# Comparing minibinder edits against a staphylococcal amidophosphoribosyltransferase

The target was the glutamine amidotransferase type-2 domain of amidophosphoribosyltransferase from Staphylococcus epidermidis.

Target sequence: CGVFGIWNHPEAAQLTYMGLHSLQHRGQEGAGIVVSNHETLKGERGLGLLTEAIKDEHMSNIKGYPHAIGHVRYATSGNKGIENIQPFLYHFYDMSVGICHNGNLINAKSLRQNLEEQGAIFHSSSDTEVIMHLIRRSKAPTFEEALKESLRLIKGGFTFAILTKDALYGVVDPNAIRPLVVGKMENGAYILASETCAIDVLGAEFIQDIHAGEYVVITDE

Starting minibinder: MYKVKILDTGNKELEFDTFEQVNKFRDEAGGPDVIIYDEKNGIIVFKIKNIEFYPDRKFFSKEKAKKILEEIKK

Predicted complex (target, then binder):
């Protein structure tokens, strides 16, 4: 799968589309884009290649937002329905969260079973939904601390791009099995991407790899 | 210019001309948690933080960080 994120660019949705196009080799079974501003989050997603999944009418619904994340999906077997197309967009009473994932959580099945026994309701078969339930069940005082606690409970090779109205998060697993790189646009917007090809296609400057077991948080001041 | 606050050192602030210099500092200092203020095109706050899977990732020395900064600025 391919993961993309961008913070603070007036063309965030369009740049995300271009970044995902450069990552198409990582997945062909679906694509999605979630955008945000300081008030709300919106998303569009679909099945198939990016050009089939996200059409002009979908792009028109998400233009004009300064922040975005995007995903191209590779399905390993059996679970090819739209309910598994990322980024997932969750609307809670107190916030909205967009989240997408590249990788495999080796303890997802046991975590899912425990969460279901506690009353969690899953709408997908994706490992990505497991982390969201862990975050929402955390007693930590902030989203960032809840995320940090939840990340310590999952095992495997993973990267996440997570979007709220206030921040873009990029997360890399403790062994950096799945890379996530940071780029910077000429106007100062920051990019997260699974591969440097997405940074290159946008003409952005490469900044760094996110190191093993670290996360970045990008906000306005 | 990038203003960098080192979270483990009582709010020590450093300044660097390029992000490459920030990265070099972090690598040599053992990966301390930082807040980076990028003021070139409006203010963007870029935080880099450890998830703390590995307790030994916290072997950061304030004295070593000061030495590294002095060497980088020469």
């Amino acid at each position: 799968c391919g993961v993309f994120g961008i913070w603070n660019h007036p063309e965030a949705a369009q740049l995300t589309y271009m970044g995902l196009h450069s990552l198409q080799h990582r997945g062909q079974e679906g694509a999605g884009i979630v955008v945000s501003n300081h008030e709300t989050l919106k998303g569009e997603r679909g099945l198939g290649l990016l050009t089939e999944a996200i059409k002009d009418e979908h792009m028109s619904n998400i233009k004009g937002y300064p922040h975005a994340i995007g995903h191209v999906r590779y399905a390993t077997s059996g679970n090819k329905g739209i309910e598994n197309i990322q980024p997932f967009l969750y609307h809670f009473y107190d916030m909205s969260v967009g989240i997408c994932h590249n990788g495999n959580l080796i303890n997802a099945k046991s975590l899912r079973q425990n969460l279901e026994e506690q009353g969690a309701i899953f709408h997908s078969s994706s490992d990505t939904e497991v982390i969201m339930h862990l975050i929402r069940r955390s007693k930590a005082p902030t989203f960032e601390e809840a995320l940090k606690e939840s990340l310590r409970l999952i095992k495997g090779g993973f990267t996440f791009a997570i979007l709220t109205k206030d921040a873009l998060y990029g997360v890399v697993d403790p062994n950096a099995i799945r890379p996530l790189v940071v780029g910077k646009m000429e106007n100062g917007a920051y990019i997260l991407a699974s591969e440097t090809c997405a940074i290159d296609v946008l003409g952005a400057e490469f900044i760094q790899d996110i190191h093993a077991g670290e996360y970045v948080v990008i906000t306005d001041e | 210019m990038y203003k960098v606050k080192i979270l483990d050192t009582g709010n020590k602030e450093l300044e660097f001309d390029t992000f490459e210099q920030v990265n070099k500092f972090r690598d040599e200092a053992g990966g301390p948690d930082v807040i980076i203020y990028d003021e070139k095109n409006g203010i963007i706050v870029f935080k880099i933080k450890n998830i703390e899977f590995y307790p030994d990732r916290k072997f950061f020395s304030k004295e070593k960080a000061k030495k590294i900064l002095e060497e980088i600025k020469k």

All structures and binding outcomes here were predicted by computation, and none was measured experimentally.

## Candidate 1

With D27K, K47L and I51V, the binder probably ranked worse than the starting design, which stayed the reference. Binder Lys47, on strand 4, had formed a salt bridge to target Glu144 and paired its backbone with Val217. In a shifted pose, Leu47 lay against target Gln208 and Val216 instead.

In the following binder loop, Ile51 had nestled against target Leu151, Gly213, Glu214 and Tyr215, whereas Val51 held no lasting contact. Binder position 27 lost only a marginal touch on target His211. The disturbed strand and loop seemed the likelier causes.

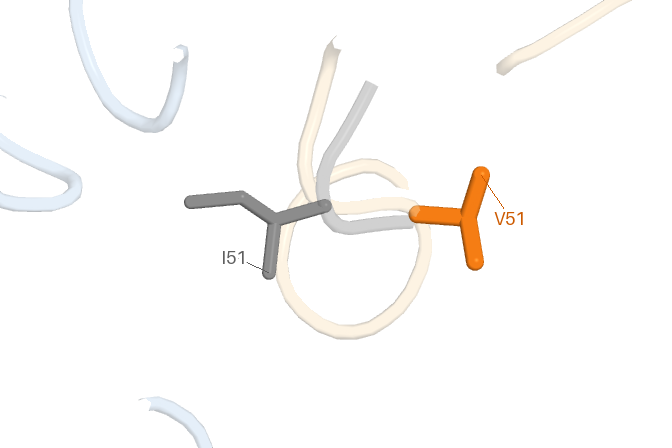
I51V, with the old binder overlaid on the new pose, the old side chain gray and the new orange; target residues, blue in close-ups, were too distant to draw. Only one of the repeated predictions is pictured each time, with dashes for its possible hydrogen bonds; the text follows the consensus of the predictions, so the two can differ.

## Candidate 2

Combining K47M, K49H, F53L and R57W was predicted to impair binding severely. Binder Lys47 and Lys49 lost their salt bridges to target Glu144 and their backbone pairing with Val217 and Tyr215. The pose moved, leaving binder Met47 against target Gln208 and binder His49 beside target Ala212 and Gly213.

Binder Leu53 traded target Arg152 for Leu151, and binder Trp57 reached target Ile106 and Lys155. That new packing apparently could not make up for the lost strand pairing.

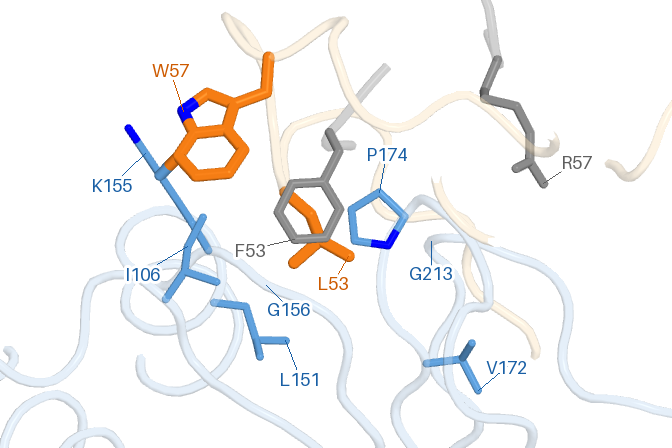
F53L and R57W, with target residues including Ile106, Leu151, Lys155, Pro174 and Gly213.

## Candidate 3

V45A, E52D and Y54K left the ranking about level and were not kept. Binder Ala45 preserved valine's backbone pairing with target Thr219 and its contact with Glu221. The shorter Asp52 gave up salt bridges to target Lys148 and Arg152, which suggested that these were dispensable here. Neither residue at binder position 54 engaged the target.

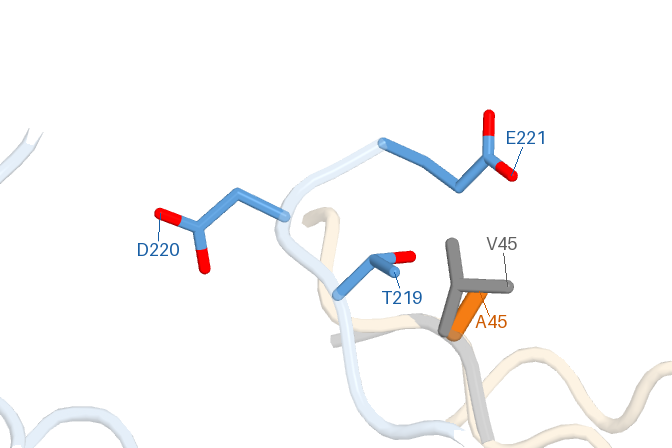
V45A beside target Thr219, Asp220 and Glu221.

## Candidate 4

The candidate carrying Y37R, K49L and F53D came out ahead in the prediction and became the reference. Binder Arg37 formed a salt bridge to target Glu221, where tyrosine had made no lasting contact. Binder Asp53 replaced phenylalanine's packing with a salt bridge to target Arg152.

Binder Leu49 surrendered lysine's bridge to target Glu144 but kept the backbone pairing and packing with Tyr215, whose ring suited a nonpolar neighbour. Complementary charges near both ends of the paired strand plausibly helped, though no edit was tested alone.

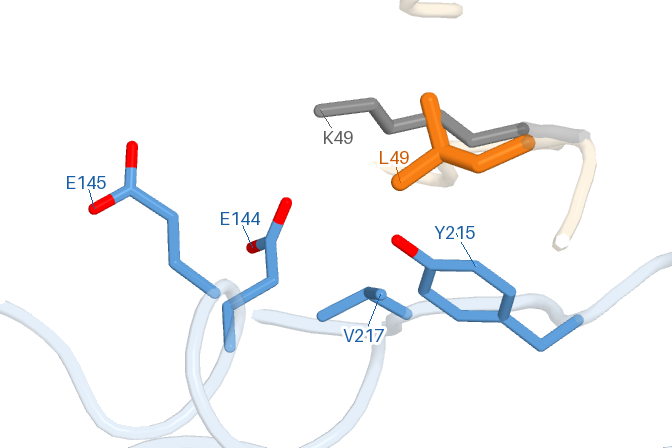
K49L among target Glu144, Glu145, Tyr215 and Val217.

## Candidate 5

After F46I, I48F and L49D, the modelled interaction got much weaker. In the reference, binder Phe46 had covered target Val182, Tyr190, Val216 and Ile218, while binder Ile48 and Leu49 had rested on target Val216 and Tyr215, respectively. The candidate could not be placed reliably, so its contacts were unknown. Reshaping this hydrophobic stretch while adding a charge may have been too much at once.

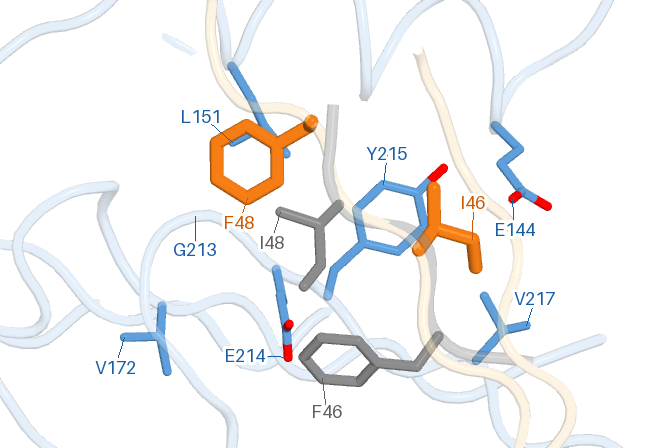
I48F and F46I, with the old binder overlaid on the new pose, near target residues including Leu151, Val172, Tyr215 and Val217.

## Candidate 6

I51V, E52D and K66L together ranked worse. Binder Val51 lost isoleucine's packing on target Leu151, Gly213 and Tyr215, along with its backbone hydrogen bonds to Arg152 and Gly213. Binder Asp52 also let go of target Arg152, while binder position 66 stayed out of contact.

The strand slipped, so that binder Val45 now paired with target Val217. Because E52D had been tolerated in candidate 3, suspicion fell on I51V: isoleucine's extra carbon may have helped seat the loop.

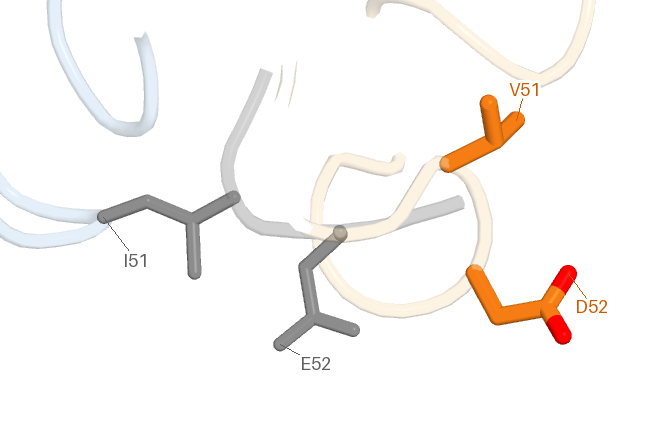
I51V and E52D, with the old binder overlaid on the new pose and no target residue near enough to draw.

## Candidate 7

The edits F19Y, A29Y, N41I and F46I were predicted to destabilize the complex greatly. Binder Phe19 had leaned on target Tyr190 and Ile207, binder Asn41 on target Asn187 and Gly188, and binder Phe46 on the hydrophobic patch around target Val216. Binder Ala29 had lacked a regular partner. No dependable arrangement emerged for the new complex, so the contacts could not identify a culprit.

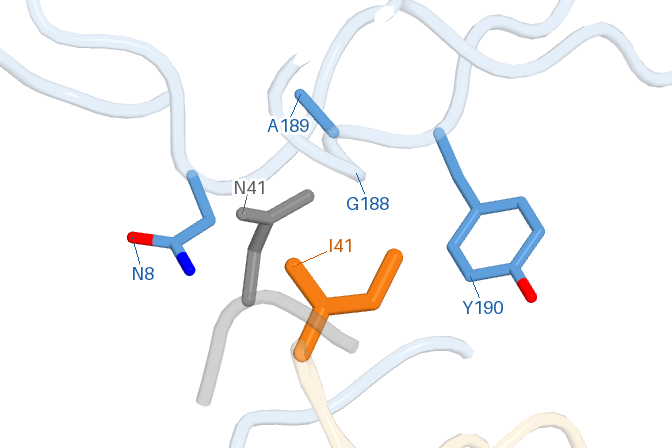
N41I, with the old binder overlaid on the new pose, beside target Asn8, Gly188, Ala189 and Tyr190.

## Candidate 8

N23E, V45A and F46E put the binder far behind in the prediction, with its placement uncertain. Binder Asn23 had hydrogen-bonded to the backbone of target Ile207, and glutamate lacked its donor group. F46E introduced a charge where a ring had covered nonpolar target side chains. Burying a carboxylate is costly, making F46E a reasonable suspect, although N23E could have contributed. V45A had been tolerated earlier.

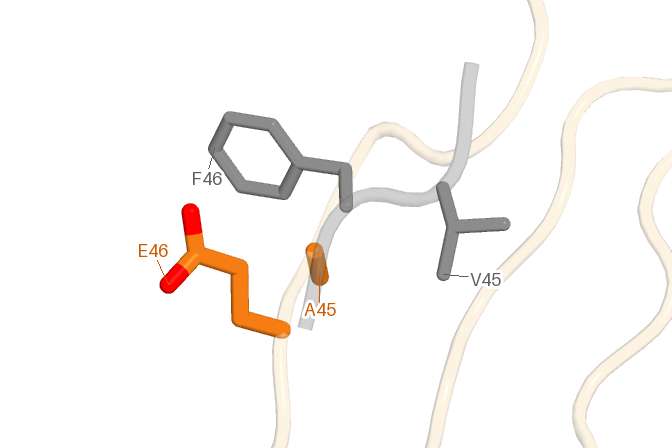
F46E and V45A, with the old binder overlaid on the new pose and no target residue within drawing range.

## Candidate 9

With D38E, V45A and I51V, the design ranked far worse. Binder Glu38 retained aspartate's salt bridge to target Lys184 and hydrogen bond to Tyr190. However, binder Val51 again disengaged, and Ala45 switched its backbone partner from target Thr219 to Val217. The displaced pose also brought binder Glu20 near the like-charged target Glu205. Every candidate containing I51V had shifted, strengthening the inference that Ile51 helped hold the strand in register.

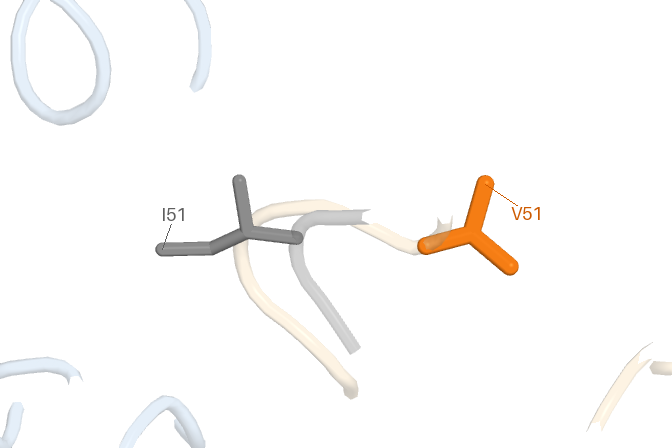
I51V, with the old binder overlaid on the new pose and the target too distant to draw.

## Candidate 10

F19Y, I43S, F46I and L69Y were predicted to improve binding slightly, and all entered the reference. Binder Tyr19 kept target Ile207, left Tyr190, and gained packing and a hydrogen bond with Gln208, a suitable partner for a hydroxyl. Binder Ser43 added backbone pairing with target Glu221.

The smaller Ile46 still touched target Tyr190 and Ile218 but no longer Val182 or Val216, and binder position 69 remained off the interface. The added hydrogen bonds may have offset the reduced packing. F19Y and F46I had both appeared in candidate 7, so that setback probably involved A29Y, N41I or the particular combination.

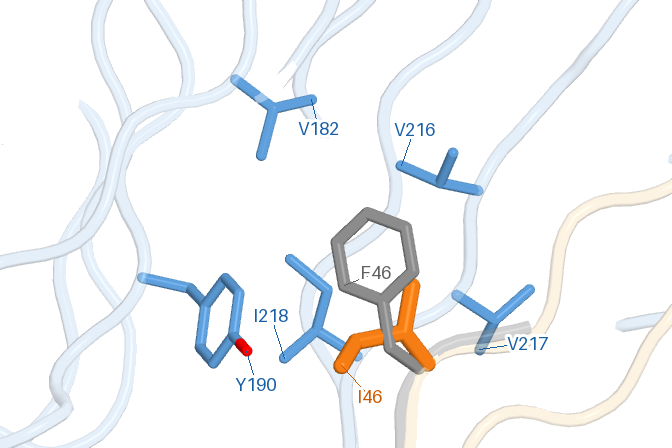
F46I facing target Val182, Tyr190, Val216, Val217 and Ile218.

## Candidate 11

The prediction hardly moved with G31Q, E39P and I46L, so the reference stood. Binder Leu46 regained target Val216, and binder Gln31 reached target His211, where glycine had only grazed Glu214. Binder Pro39 made no lasting contact, but its neighbour Asp38 lost its hold on target Tyr190. These gains and losses may have cancelled.

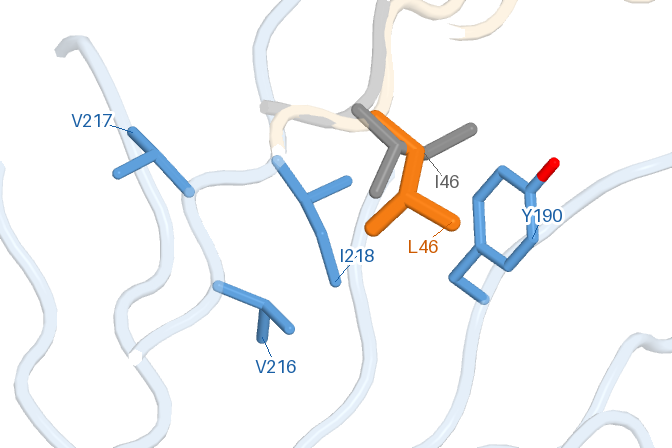
I46L against target Tyr190, Val216, Val217 and Ile218.

## Candidate 12

V45Y, K47M and E52Q ranked about the same as the reference and were not carried forward. Binder Tyr45 kept its pairing with target Thr219 and added contact with Asp220, although binder Ser43 lost target Glu221. Binder Gln52 only brushed target Arg152, on which glutamate had rested.

Binder Met47 lost the salt bridge to target Glu144 but, unlike in candidate 2, stayed paired with Val217. The backbone pairing therefore appeared more important than the charge.

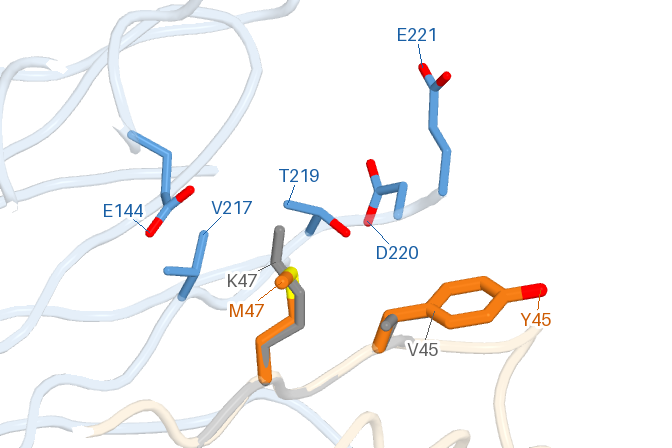
V45Y and K47M alongside target Glu144, Val217, Thr219, Asp220 and Glu221.

## Candidate 13

With K12L, N41A and F59K, the modelled interaction got slightly stronger, and this candidate became the reference. Binder Ala41 sat against target Gly188 just as asparagine had, and binder positions 12 and 59 had no persistent target contact before or after. The contacts did not explain the gain.

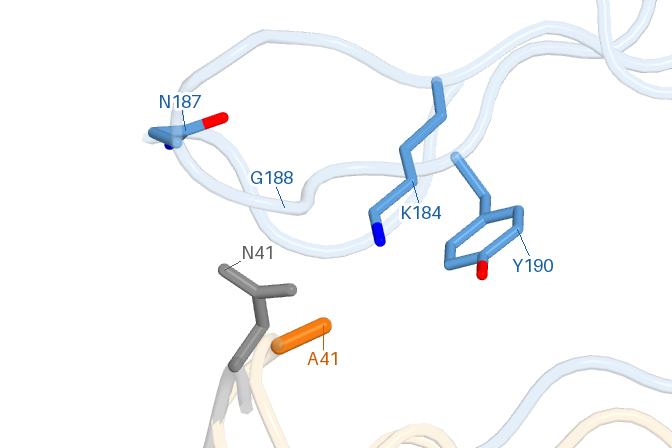
N41A near target Lys184, Asn187, Gly188 and Tyr190.

## Candidate 14

The combination of N23H, K47M and L49Q came out behind in the prediction. Binder His23 rested on target Gln208 but lost asparagine's hydrogen bond to the Ile207 backbone. Binder Met47 and Gln49 kept their strand pairing, though Met47 lost the bridge to target Glu144 and the packing on Val217.

Elsewhere, binder Ile51 came off target Tyr215, binder Asp53 lost its bridge to target Arg152, and binder Glu20 approached target Glu205. Since candidate 12 had tolerated K47M, the other edits or the accumulated losses seemed more likely responsible.

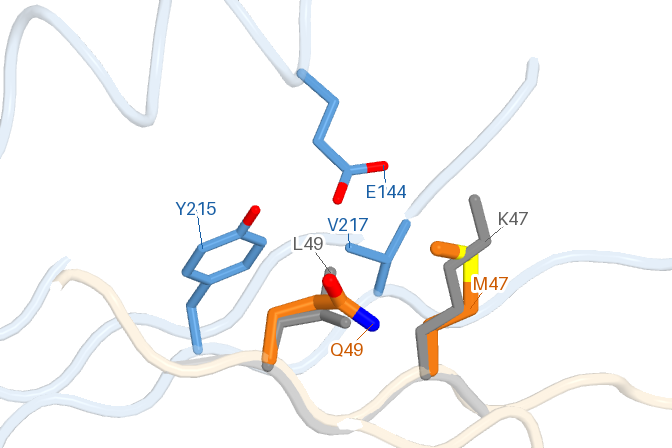
L49Q and K47M beside target Glu144, Tyr215 and Val217.

## Candidate 15

Y19F, I46L, K66L and K73L left predicted binding essentially unchanged and were not adopted. Binder Phe19 lost target Gln208, while binder Leu46 again picked up target Val216. As in candidate 11, binder Asp38 parted from target Tyr190, suggesting a recurring trade with leucine at 46. Binder positions 66 and 73 stayed clear of the target.

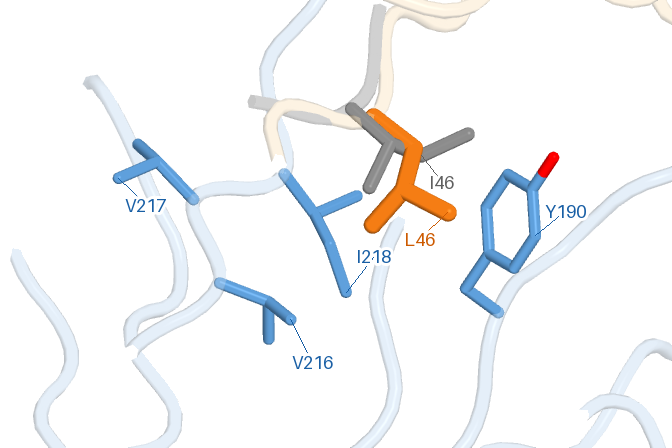
I46L with target Tyr190, Val216, Val217 and Ile218.

## What the predictions favored

Candidate 13 was the best design overall and ranked far better than the start. It carried K12L, F19Y, Y37R, N41A, I43S, F46I, K49L, F53D, F59K and L69Y.

Final sequence: MYKVKILDTGNLELEFDTYEQVNKFRDEAGGPDVIIRDEKAGSIVIKILNIEDYPDRKKFSKEKAKKIYEEIKK

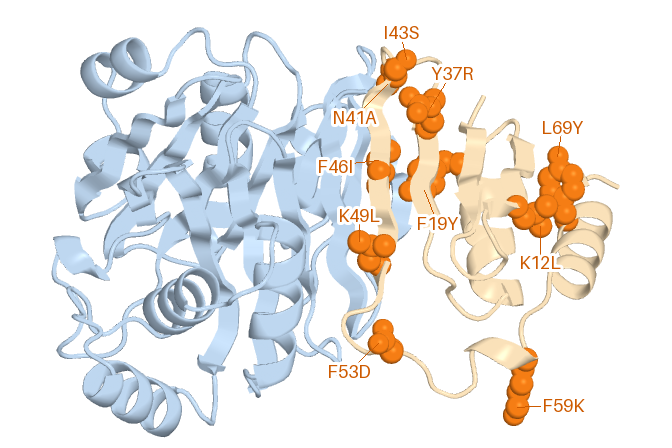
The final complex, with the target pale blue, the binder pale orange and side chains differing from the start shown as orange spheres.

The predictions favored a binder that paired with the target's exposed strand, with binder positions 43, 45, 47, 49 and 51 bonded backbone to backbone with target Glu221, Thr219, Val217, Tyr215 and Gly213. Isoleucine at binder position 51 appeared to anchor this register. Hydrophobic side chains suited binder position 46 (phenylalanine, isoleucine or leucine) over target Tyr190 and Ile218, supported by binder Ile44, Ile48 and Leu49. Binder positions 45 and 47 were more permissive, provided the pairing survived.

Around that core, the favored designs matched binder Arg26 with target Glu214, binder Asp38 with target Lys184, and binder Asp53 with target Arg152. They also kept an aromatic ring at binder position 19 and a hydrogen-bonding asparagine at 23, both against target Ile207. Although edits always came in groups, the predictions argued for avoiding valine at binder position 51, acidic residues at 46 or 49, and new peripheral contacts gained at the expense of strand register.